# Mutating a minibinder against a LacI/GalR-like sensor domain

The target was the sensor domain of a LacI/GalR-like transcriptional regulator from Lachnospiraceae. The site spanned a target helix, neighbouring strands and surrounding loops, and faced a helical, 93-residue minibinder. All structures, and all judgements of whether a mutation strengthened, weakened or maintained binding, came from computation rather than measurement.

Target sequence: MKIVFVCPPLEMKETQNTYTHEQRELGFRAAMGMYPDVEMNVIGRENFLQDVQSVCKDGLNKKTAFLCSGDSYALMIMQWAAKEGYEIPKDFGLMGFDDISVLQYISPKLTTVSTNVEGVAATAVVELIQQIESEDYSPKSIYLNHKVLDRDTL

Starting binder sequence: GDDDDIDDLIDEFEDVIDDDDDDFEDIKEFEKEMKKIEKKLGGNPPAIMEVIQEAAKKLPPRHRYIFYFFLAVLLIAEKFKKKENKKKAKKKS

The two are predicted to dock like this:
Amino acid sequence: MKIVFVCPPLEMKETQNTYTHEQRELGFRAAMGMYPDVEMNVIGRENFLQDVQSVCKDGLNKKTAFLCSGDSYALMIMQWAAKEGYEIPKDFGLMGFDDISVLQYISPKLTTVSTNVEGVAATAVVELIQQIESEDYSPKSIYLNHKVLDRDTL
Amino acid sequence: GDDDDIDDLIDEFEDVIDDDDDDFEDIKEFEKEMKKIEKKLGGNPPAIMEVIQEAAKKLPPRHRYIFYFFLAVLLIAEKFKKKENKKKAKKKS
Repeated sequence: MKIVFVCPPLEMKETQNTYTHEQRELGFRAAMGMYPDVEMNVIGRENFLQDVQSVCKDGLNKKTAFLCSGDSYALMIMQWAAKEGYEIPKDFGLMGFDDISVLQYISPKLTTVSTNVEGVAATAVVELIQQIESEDYSPKSIYLNHKVLDRDTL
Repeated sequence: GDDDDIDDLIDEFEDVIDDDDDDFEDIKEFEKEMKKIEKKLGGNPPAIMEVIQEAAKKLPPRHRYIFYFFLAVLLIAEKFKKKENKKKAKKKS
């Protein structure tokens, strides 16, 4: 299996974004170190769709997911995939970040991360307690304080 | 139960993260600590996520993106690894 980190700002000039994008890459690489059998790639160029296309043409023989540093990049991949005839998550998985408001009107529902701590904390505590008490850790809904939204694209 | 083990893992993780001069520049040390956590809590992603979340509460905001993308990879890898391990175990027996 393969996980591809899509973070176009890594090659873009500028200034204020460099630190937060380096931290995103560090988190990605650190977690991938726990899975040495999983292949990883980083796509950091502004013309990232060209690289996504190359990955899809060269190697969907392994189960592949794209993890995007922002929902906007994931939406661009969704549009490209629909035009090219790929099905998500069947052909590859896709995950974004930020839970931007437009996602509620789009299909399939994008798996992403929300940083809305207030609304997440109450729900996550209730669901975590129920999973602990039932000893049922099935993956349908593990809500964390930072709310990973496991939707339709993985 | 295992509360003492979880607290020990949180303390070790905090030592790696709190060193502002190192700023997670040494990925090898960070990976070492994450392997210890996975070894003790392997097969229980909610427990691993809890250890990381508790440690991250004490971090400056600049480290929050490490946490978010670490969790995202955990979700993807655990979903995919579960399916592949079933297939590989069958073929290798």

Mutated positions always belong to the binder, and the starting design was the first running best.

## 1. Position 30

The first design had alanine in place of Phe30, a second-helix residue that rested on target Ala30. It was predicted to bind worse, and no reliable pose emerged. The ring may have supplied coverage that a methyl group could not.

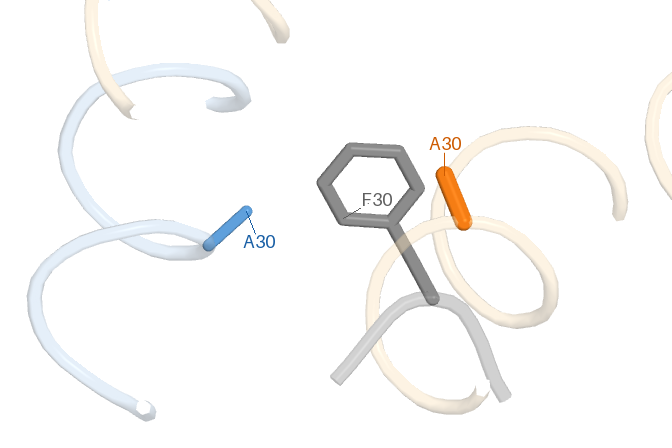
Alanine in place of Phe30 near target Ala30, overlaid on the earlier pose, with the old side chain gray, the new one orange and the target blue. The close-ups each come from a single predicted structure, whose polar contacts are dashed; only those that persist from model to model count as bonds in the text.

## 2. Position 78

Leucine was tried in place of Glu78, which hydrogen-bonded from the fourth helix to target Tyr35. Predicted affinity decreased, and the binder could not be placed with confidence. Leucine's side chain cannot accept a hydrogen bond, a plausible cause.

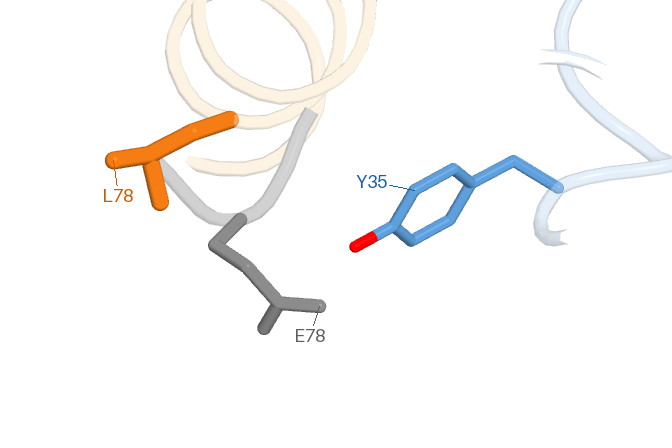
Leucine in place of Glu78 near target Tyr35, overlaid on the earlier pose.

## 3. Position 27

This design carried leucine in place of Ile27, which touched target Leu26 from the second helix. The mutation was predicted to be harmless but was not kept. Leucine made the same contact, suggesting that either isomer suited this greasy spot.

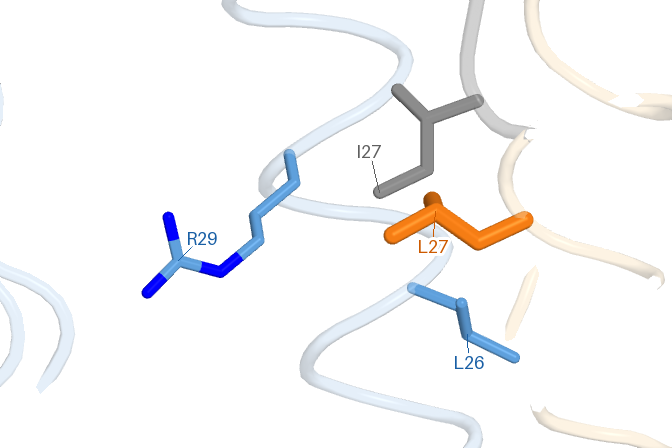
Leucine in place of Ile27, with target Leu26 and Arg29.

## 4. Position 50

Glutamine was put in place of Glu50, a third-helix residue without a stable target contact. The design was superior by the score and became the running best. Gln50 also lacked steady contact, although binder Lys83 gained a hydrogen bond to the backbone of target Leu154. Local contacts did not explain the gain.

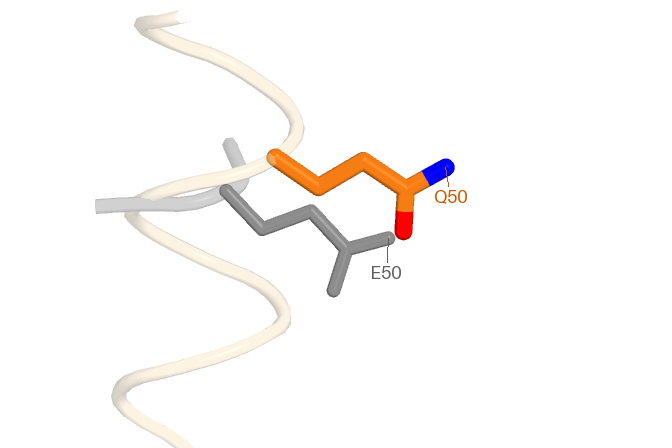
Glutamine in place of Glu50, with no target residue near enough to draw.

## 5. Position 70

Next came leucine in place of Phe70, whose ring lay on target Gly27, Ala30, Ala31 and Met34 from the fourth helix. Predicted affinity decreased sharply, and no trustworthy pose was found. Glycine and alanine leave a flat patch on a helix, which a broad ring probably covered better than a branched chain.

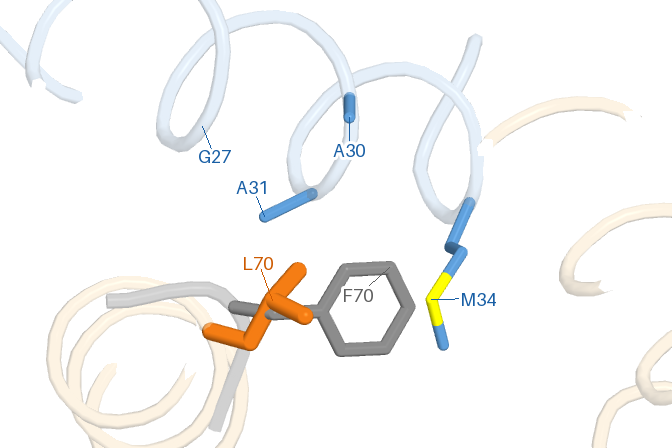
Leucine in place of Phe70, with target Gly27, Ala30, Ala31 and Met34.

## 6. Positions 69, 73 and 75

This design combined glycine in place of Phe69, serine in place of Val73 and phenylalanine in place of Leu75, all in the fourth helix. On the target, Phe69 had contacted Phe5, Arg24, Leu67, Ser69 and Phe97; Val73 had met Phe28, Ala31 and Met32; and Leu75 had touched Met95 and Leu154.

The combination was predicted to be helpful and became the running best. The pose shifted: Gly69 only grazed the target, Ser73 retained Phe28, and Phe75 extended its reach to target Val148 and Asp150. Smaller side chains may have let the helix reseat, but no mutation could be credited individually.

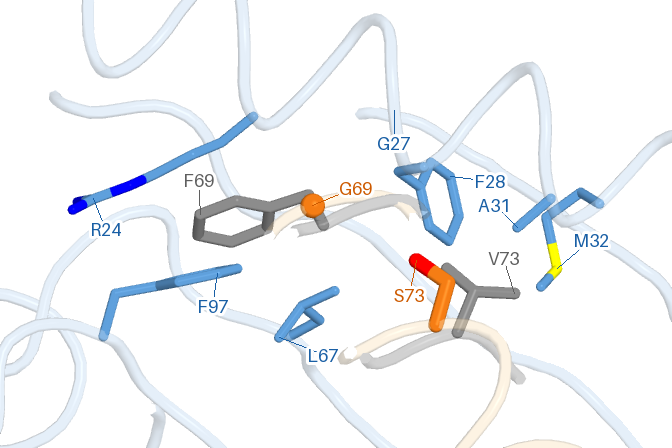
Glycine in place of Phe69 and serine in place of Val73, with target Arg24, Phe28, Leu67 and Phe97 among the surrounding residues.

## 7. Position 31

Isoleucine was tested in place of Glu31, a second-helix residue then touching target Ala30. The design was predicted to bind much worse. Ile31 found no steady partner, the pose moved, and binder Phe30 also left Ala30. A β-branched, nonpolar residue may have disturbed how this helix sat.

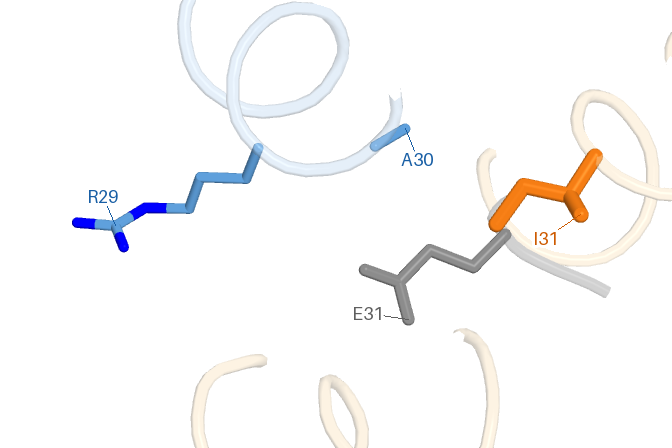
Isoleucine in place of Glu31, with target Arg29 and Ala30.

## 8. Positions 27, 57 and 65

Here leucine in place of Ile27 accompanied glutamate in place of Lys57 and glutamine in place of Tyr65. Ile27 had touched target Leu26 and Arg29, Lys57 in the third helix had brushed Ala121, and Tyr65 in the fourth had lain against Tyr19, Thr20 and Arg24.

Predicted affinity increased, giving a new running best. Leu27 added target Ala30, Glu57 met Lys147, and Gln65 gave up Tyr19 but hydrogen-bonded to Arg24. Both polar residues plausibly suited their basic neighbours, though neither mutation was tested alone.

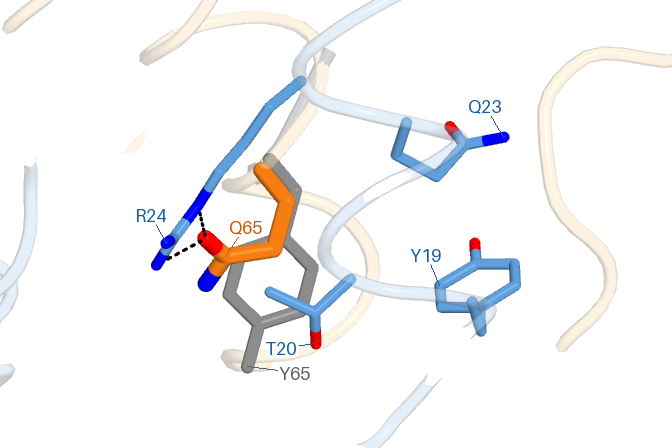
Glutamine in place of Tyr65, with target Tyr19, Thr20, Gln23 and Arg24.

## 9. Position 47

Serine was introduced in place of Ala47, a third-helix residue with no lasting target contact. The design was about level by the score and was not adopted. Ser47 likewise stayed clear of the target, and contacts gained and lost elsewhere apparently balanced out.

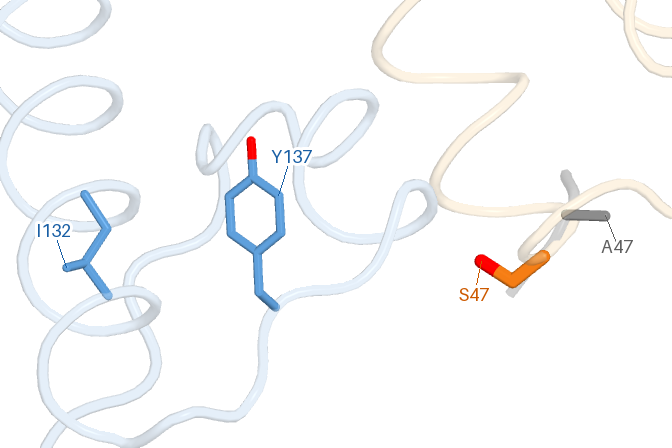
Serine in place of Ala47, with target Ile132 and Tyr137.

## 10. Positions 50, 71 and 72

The mutations were leucine in place of Gln50, phenylalanine in place of Leu71 and glycine in place of Ala72. Gln50 by then touched target Tyr143; in the fourth helix, Leu71 met Val148 and Ala72 nestled against Leu67, Met95 and Phe97.

The set was predicted to be harmful. Leu50 moved to target Lys140 and Phe71 to Leu144, Gly72 made only faint contact, and binder Gln53 lost its hydrogen bond to target Lys147. That loss or the missing methyl group could have contributed.

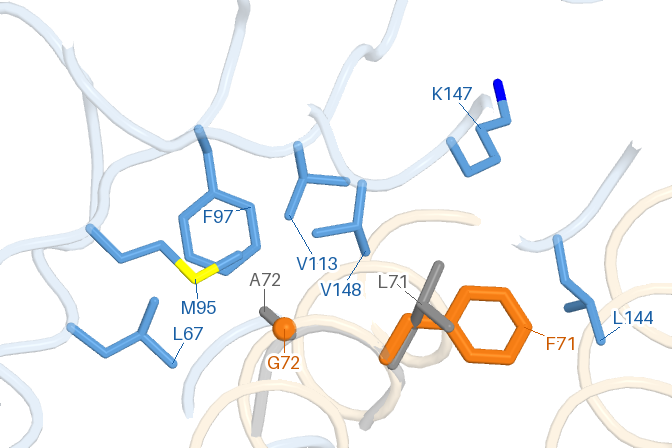
Glycine in place of Ala72 and phenylalanine in place of Leu71, with target Leu67, Met95, Phe97, Leu144 and Val148 among those drawn.

## 11. Position 25

This design had phenylalanine in place of Glu25, a loop residue without a regular target partner. It was predicted to bind better and took over as the running best. Phe25 only skimmed target Tyr19 and Gln23, while binder His63 gained a hydrogen bond to Tyr19. The benefit may therefore have been indirect.

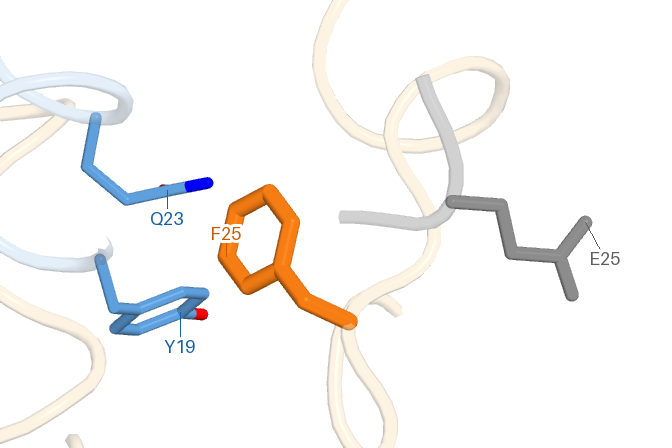
Phenylalanine in place of Glu25 near target Tyr19 and Gln23, with the old binder overlaid on the new pose.

## 12. Position 78

Tyrosine was tried in place of Glu78, which both touched and hydrogen-bonded to target Tyr35. The result was inferior by the score. Tyr78 made no stable contact, and binder Ala77 also lost Tyr35. As with leucine, the replacement apparently could not reproduce the carboxylate's interaction.

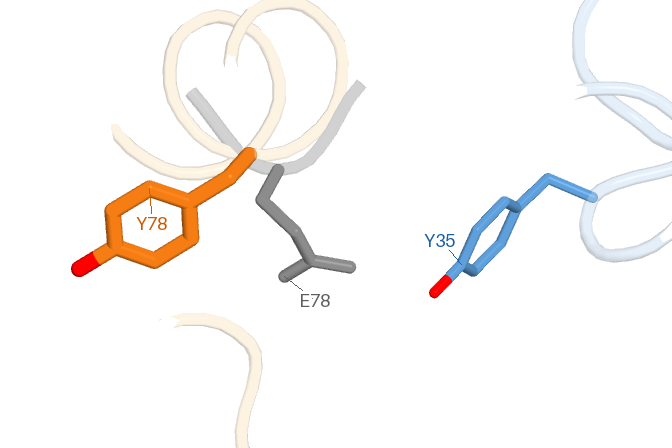
Tyrosine in place of Glu78, with target Tyr35.

## 13. Positions 38, 54 and 77

Asparagine in place of Glu38 and of Glu54 was combined with isoleucine in place of Ala77. Glu38 in the second helix had touched target Met34, Glu54 in the third had no steady partner, and Ala77 in the fourth had rested on Tyr35.

Predicted affinity decreased greatly. Asn38 kept Met34, Asn54 remained free, and Ile77 additionally reached target Met1, Ile3, Met32 and Val38. However, binder Glu78 and His63 lost their hydrogen bonds to target Tyr35 and Tyr19. Crowding by isoleucine was one possible cause.

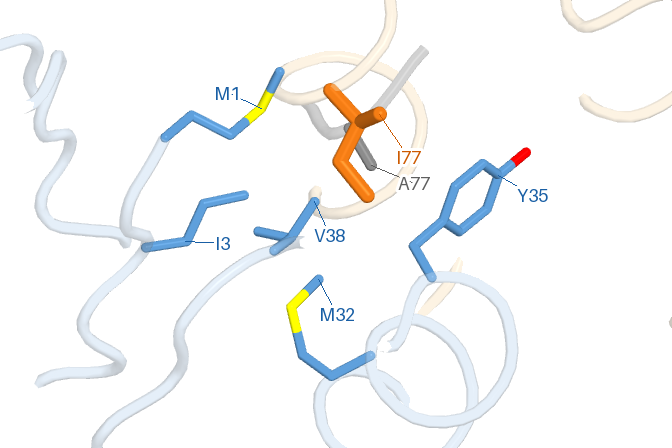
Isoleucine in place of Ala77, with target Met1, Ile3, Met32, Tyr35 and Val38.

## 14. Positions 45, 53 and 54

The third helix received leucine in place of Pro45, alanine in place of Gln53 and asparagine in place of Glu54. Only Gln53 had engaged the target steadily, touching Lys147 and hydrogen-bonding to its backbone.

The design was far inferior by the score. Leu45 brushed target Tyr35, Ala53 touched Tyr143, and Asn54 had no stable partner. The hydrogen bonds from binder Gln53, His63 and Glu78 all disappeared, which probably contributed.

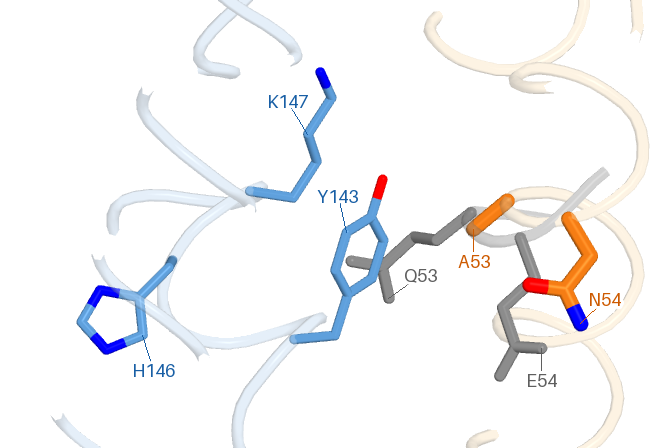
Alanine in place of Gln53 and asparagine in place of Glu54, with target Tyr143, His146 and Lys147.

## 15. Position 53

Alanine in place of Gln53, the partner of target Lys147, was then tested alone. It was predicted to be harmful, though less so than the preceding combination. Ala53 again touched target Tyr143, which apparently did not compensate for the amide's bond to the backbone.

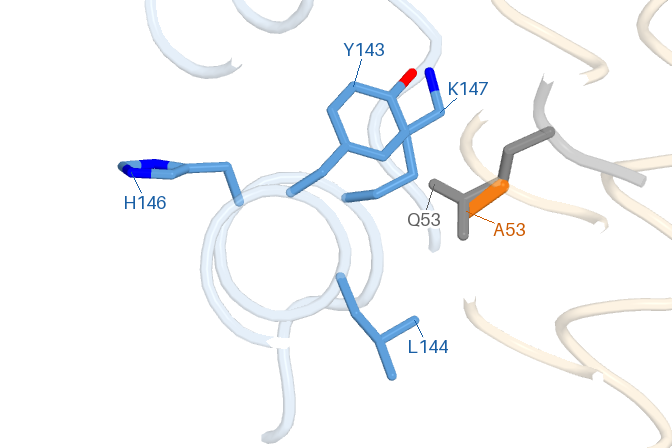
Alanine in place of Gln53, with target Tyr143, Leu144, His146 and Lys147.

## 16. Positions 10, 59 and 62

This design had valine in place of Ile10, alanine in place of Leu59 and lysine in place of Arg62. Ile10 in the first helix and Leu59 in a loop lacked steady target contacts, while Arg62 in the fourth helix grazed target Tyr19.

It was predicted to bind worse. Val10 and Ala59 stayed off the target. Lys62 touched Tyr19 and bonded to it through its own backbone, but binder Gln53 and His63 lost their hydrogen bonds. Trimming nonpolar residues may have loosened the binder's fold.

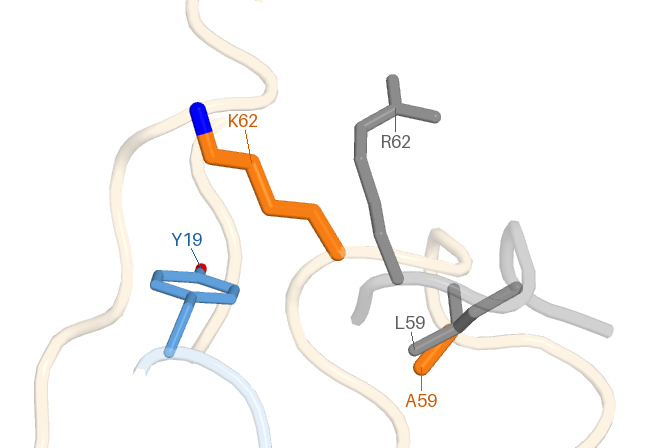
Lysine in place of Arg62 and alanine in place of Leu59, with target Tyr19.

## 17. Positions 31, 38 and 53

Isoleucine in place of Glu31 was joined by asparagine in place of Glu38 and alanine in place of Gln53. Glu31 by then had no steady contact, Glu38 touched target Met34, and Gln53 bonded to target Lys147.

Predicted affinity decreased. Ile31 reached target Ala30 and Asn38 kept Met34, but Ala53 merely grazed Leu144, and binder His63 lost its bond to Tyr19. The result was consistent with the cost of removing Gln53 alone.

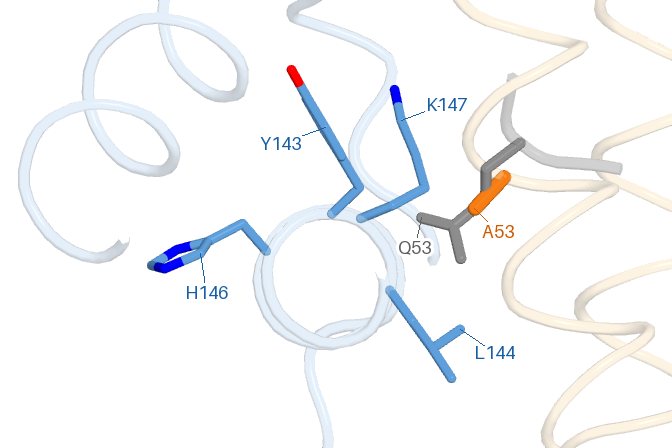
Alanine in place of Gln53 within the combined design, with target Tyr143, Leu144, His146 and Lys147.

## The best design and the target's preferences

Design 11 was the best overall, with a confidently modelled interface, and was predicted to bind far better than the start. It carried Phe25, Leu27, Gln50, Glu57, Gln65, Gly69, Ser73 and Phe75.

Final binder sequence: GDDDDIDDLIDEFEDVIDDDDDDFFDLKEFEKEMKKIEKKLGGNPPAIMQVIQEAAEKLPPRHRQIFYGFLASLFIAEKFKKKENKKKAKKKS

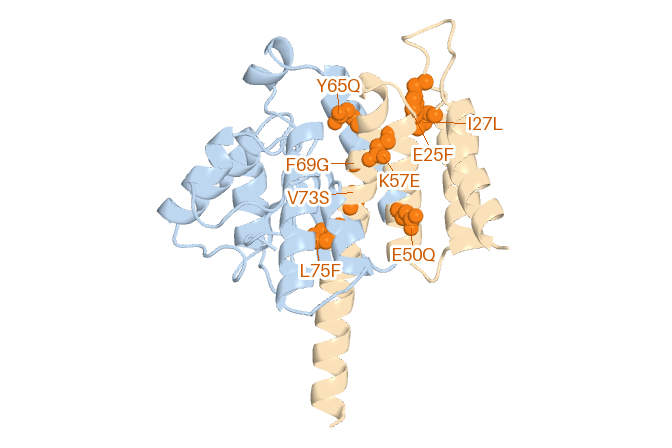
The final complex, with the target pale blue, the binder pale orange and side chains differing from the start as orange spheres.

The predictions favored an interface carried mainly by the binder's fourth helix. It needed a broad ring at position 70, over target Gly27, Ala30 and Ala31. Nonpolar Ala72, Phe75 and Ile76 covered the patch around target Met95, and small residues at 69 and 73 were favored together with Phe75. Binder Tyr68, Lys79 and Phe80 met target Phe97, Asp150 and Met1, respectively, but were never varied.

Around this core, the predictions favored hydrogen-bonding side chains: binder Glu78 for target Tyr35 and Gln53 for the Lys147 backbone, with less direct support for His63 at Tyr19 and Gln65 at Arg24. They also preferred phenylalanine at 25 and glutamine at 50 over glutamate. They disfavored shrinking Phe30 or Phe70, replacing Glu78 or Gln53, placing isoleucine at 31, and combinations that added nonpolar contact at the expense of those hydrogen bonds.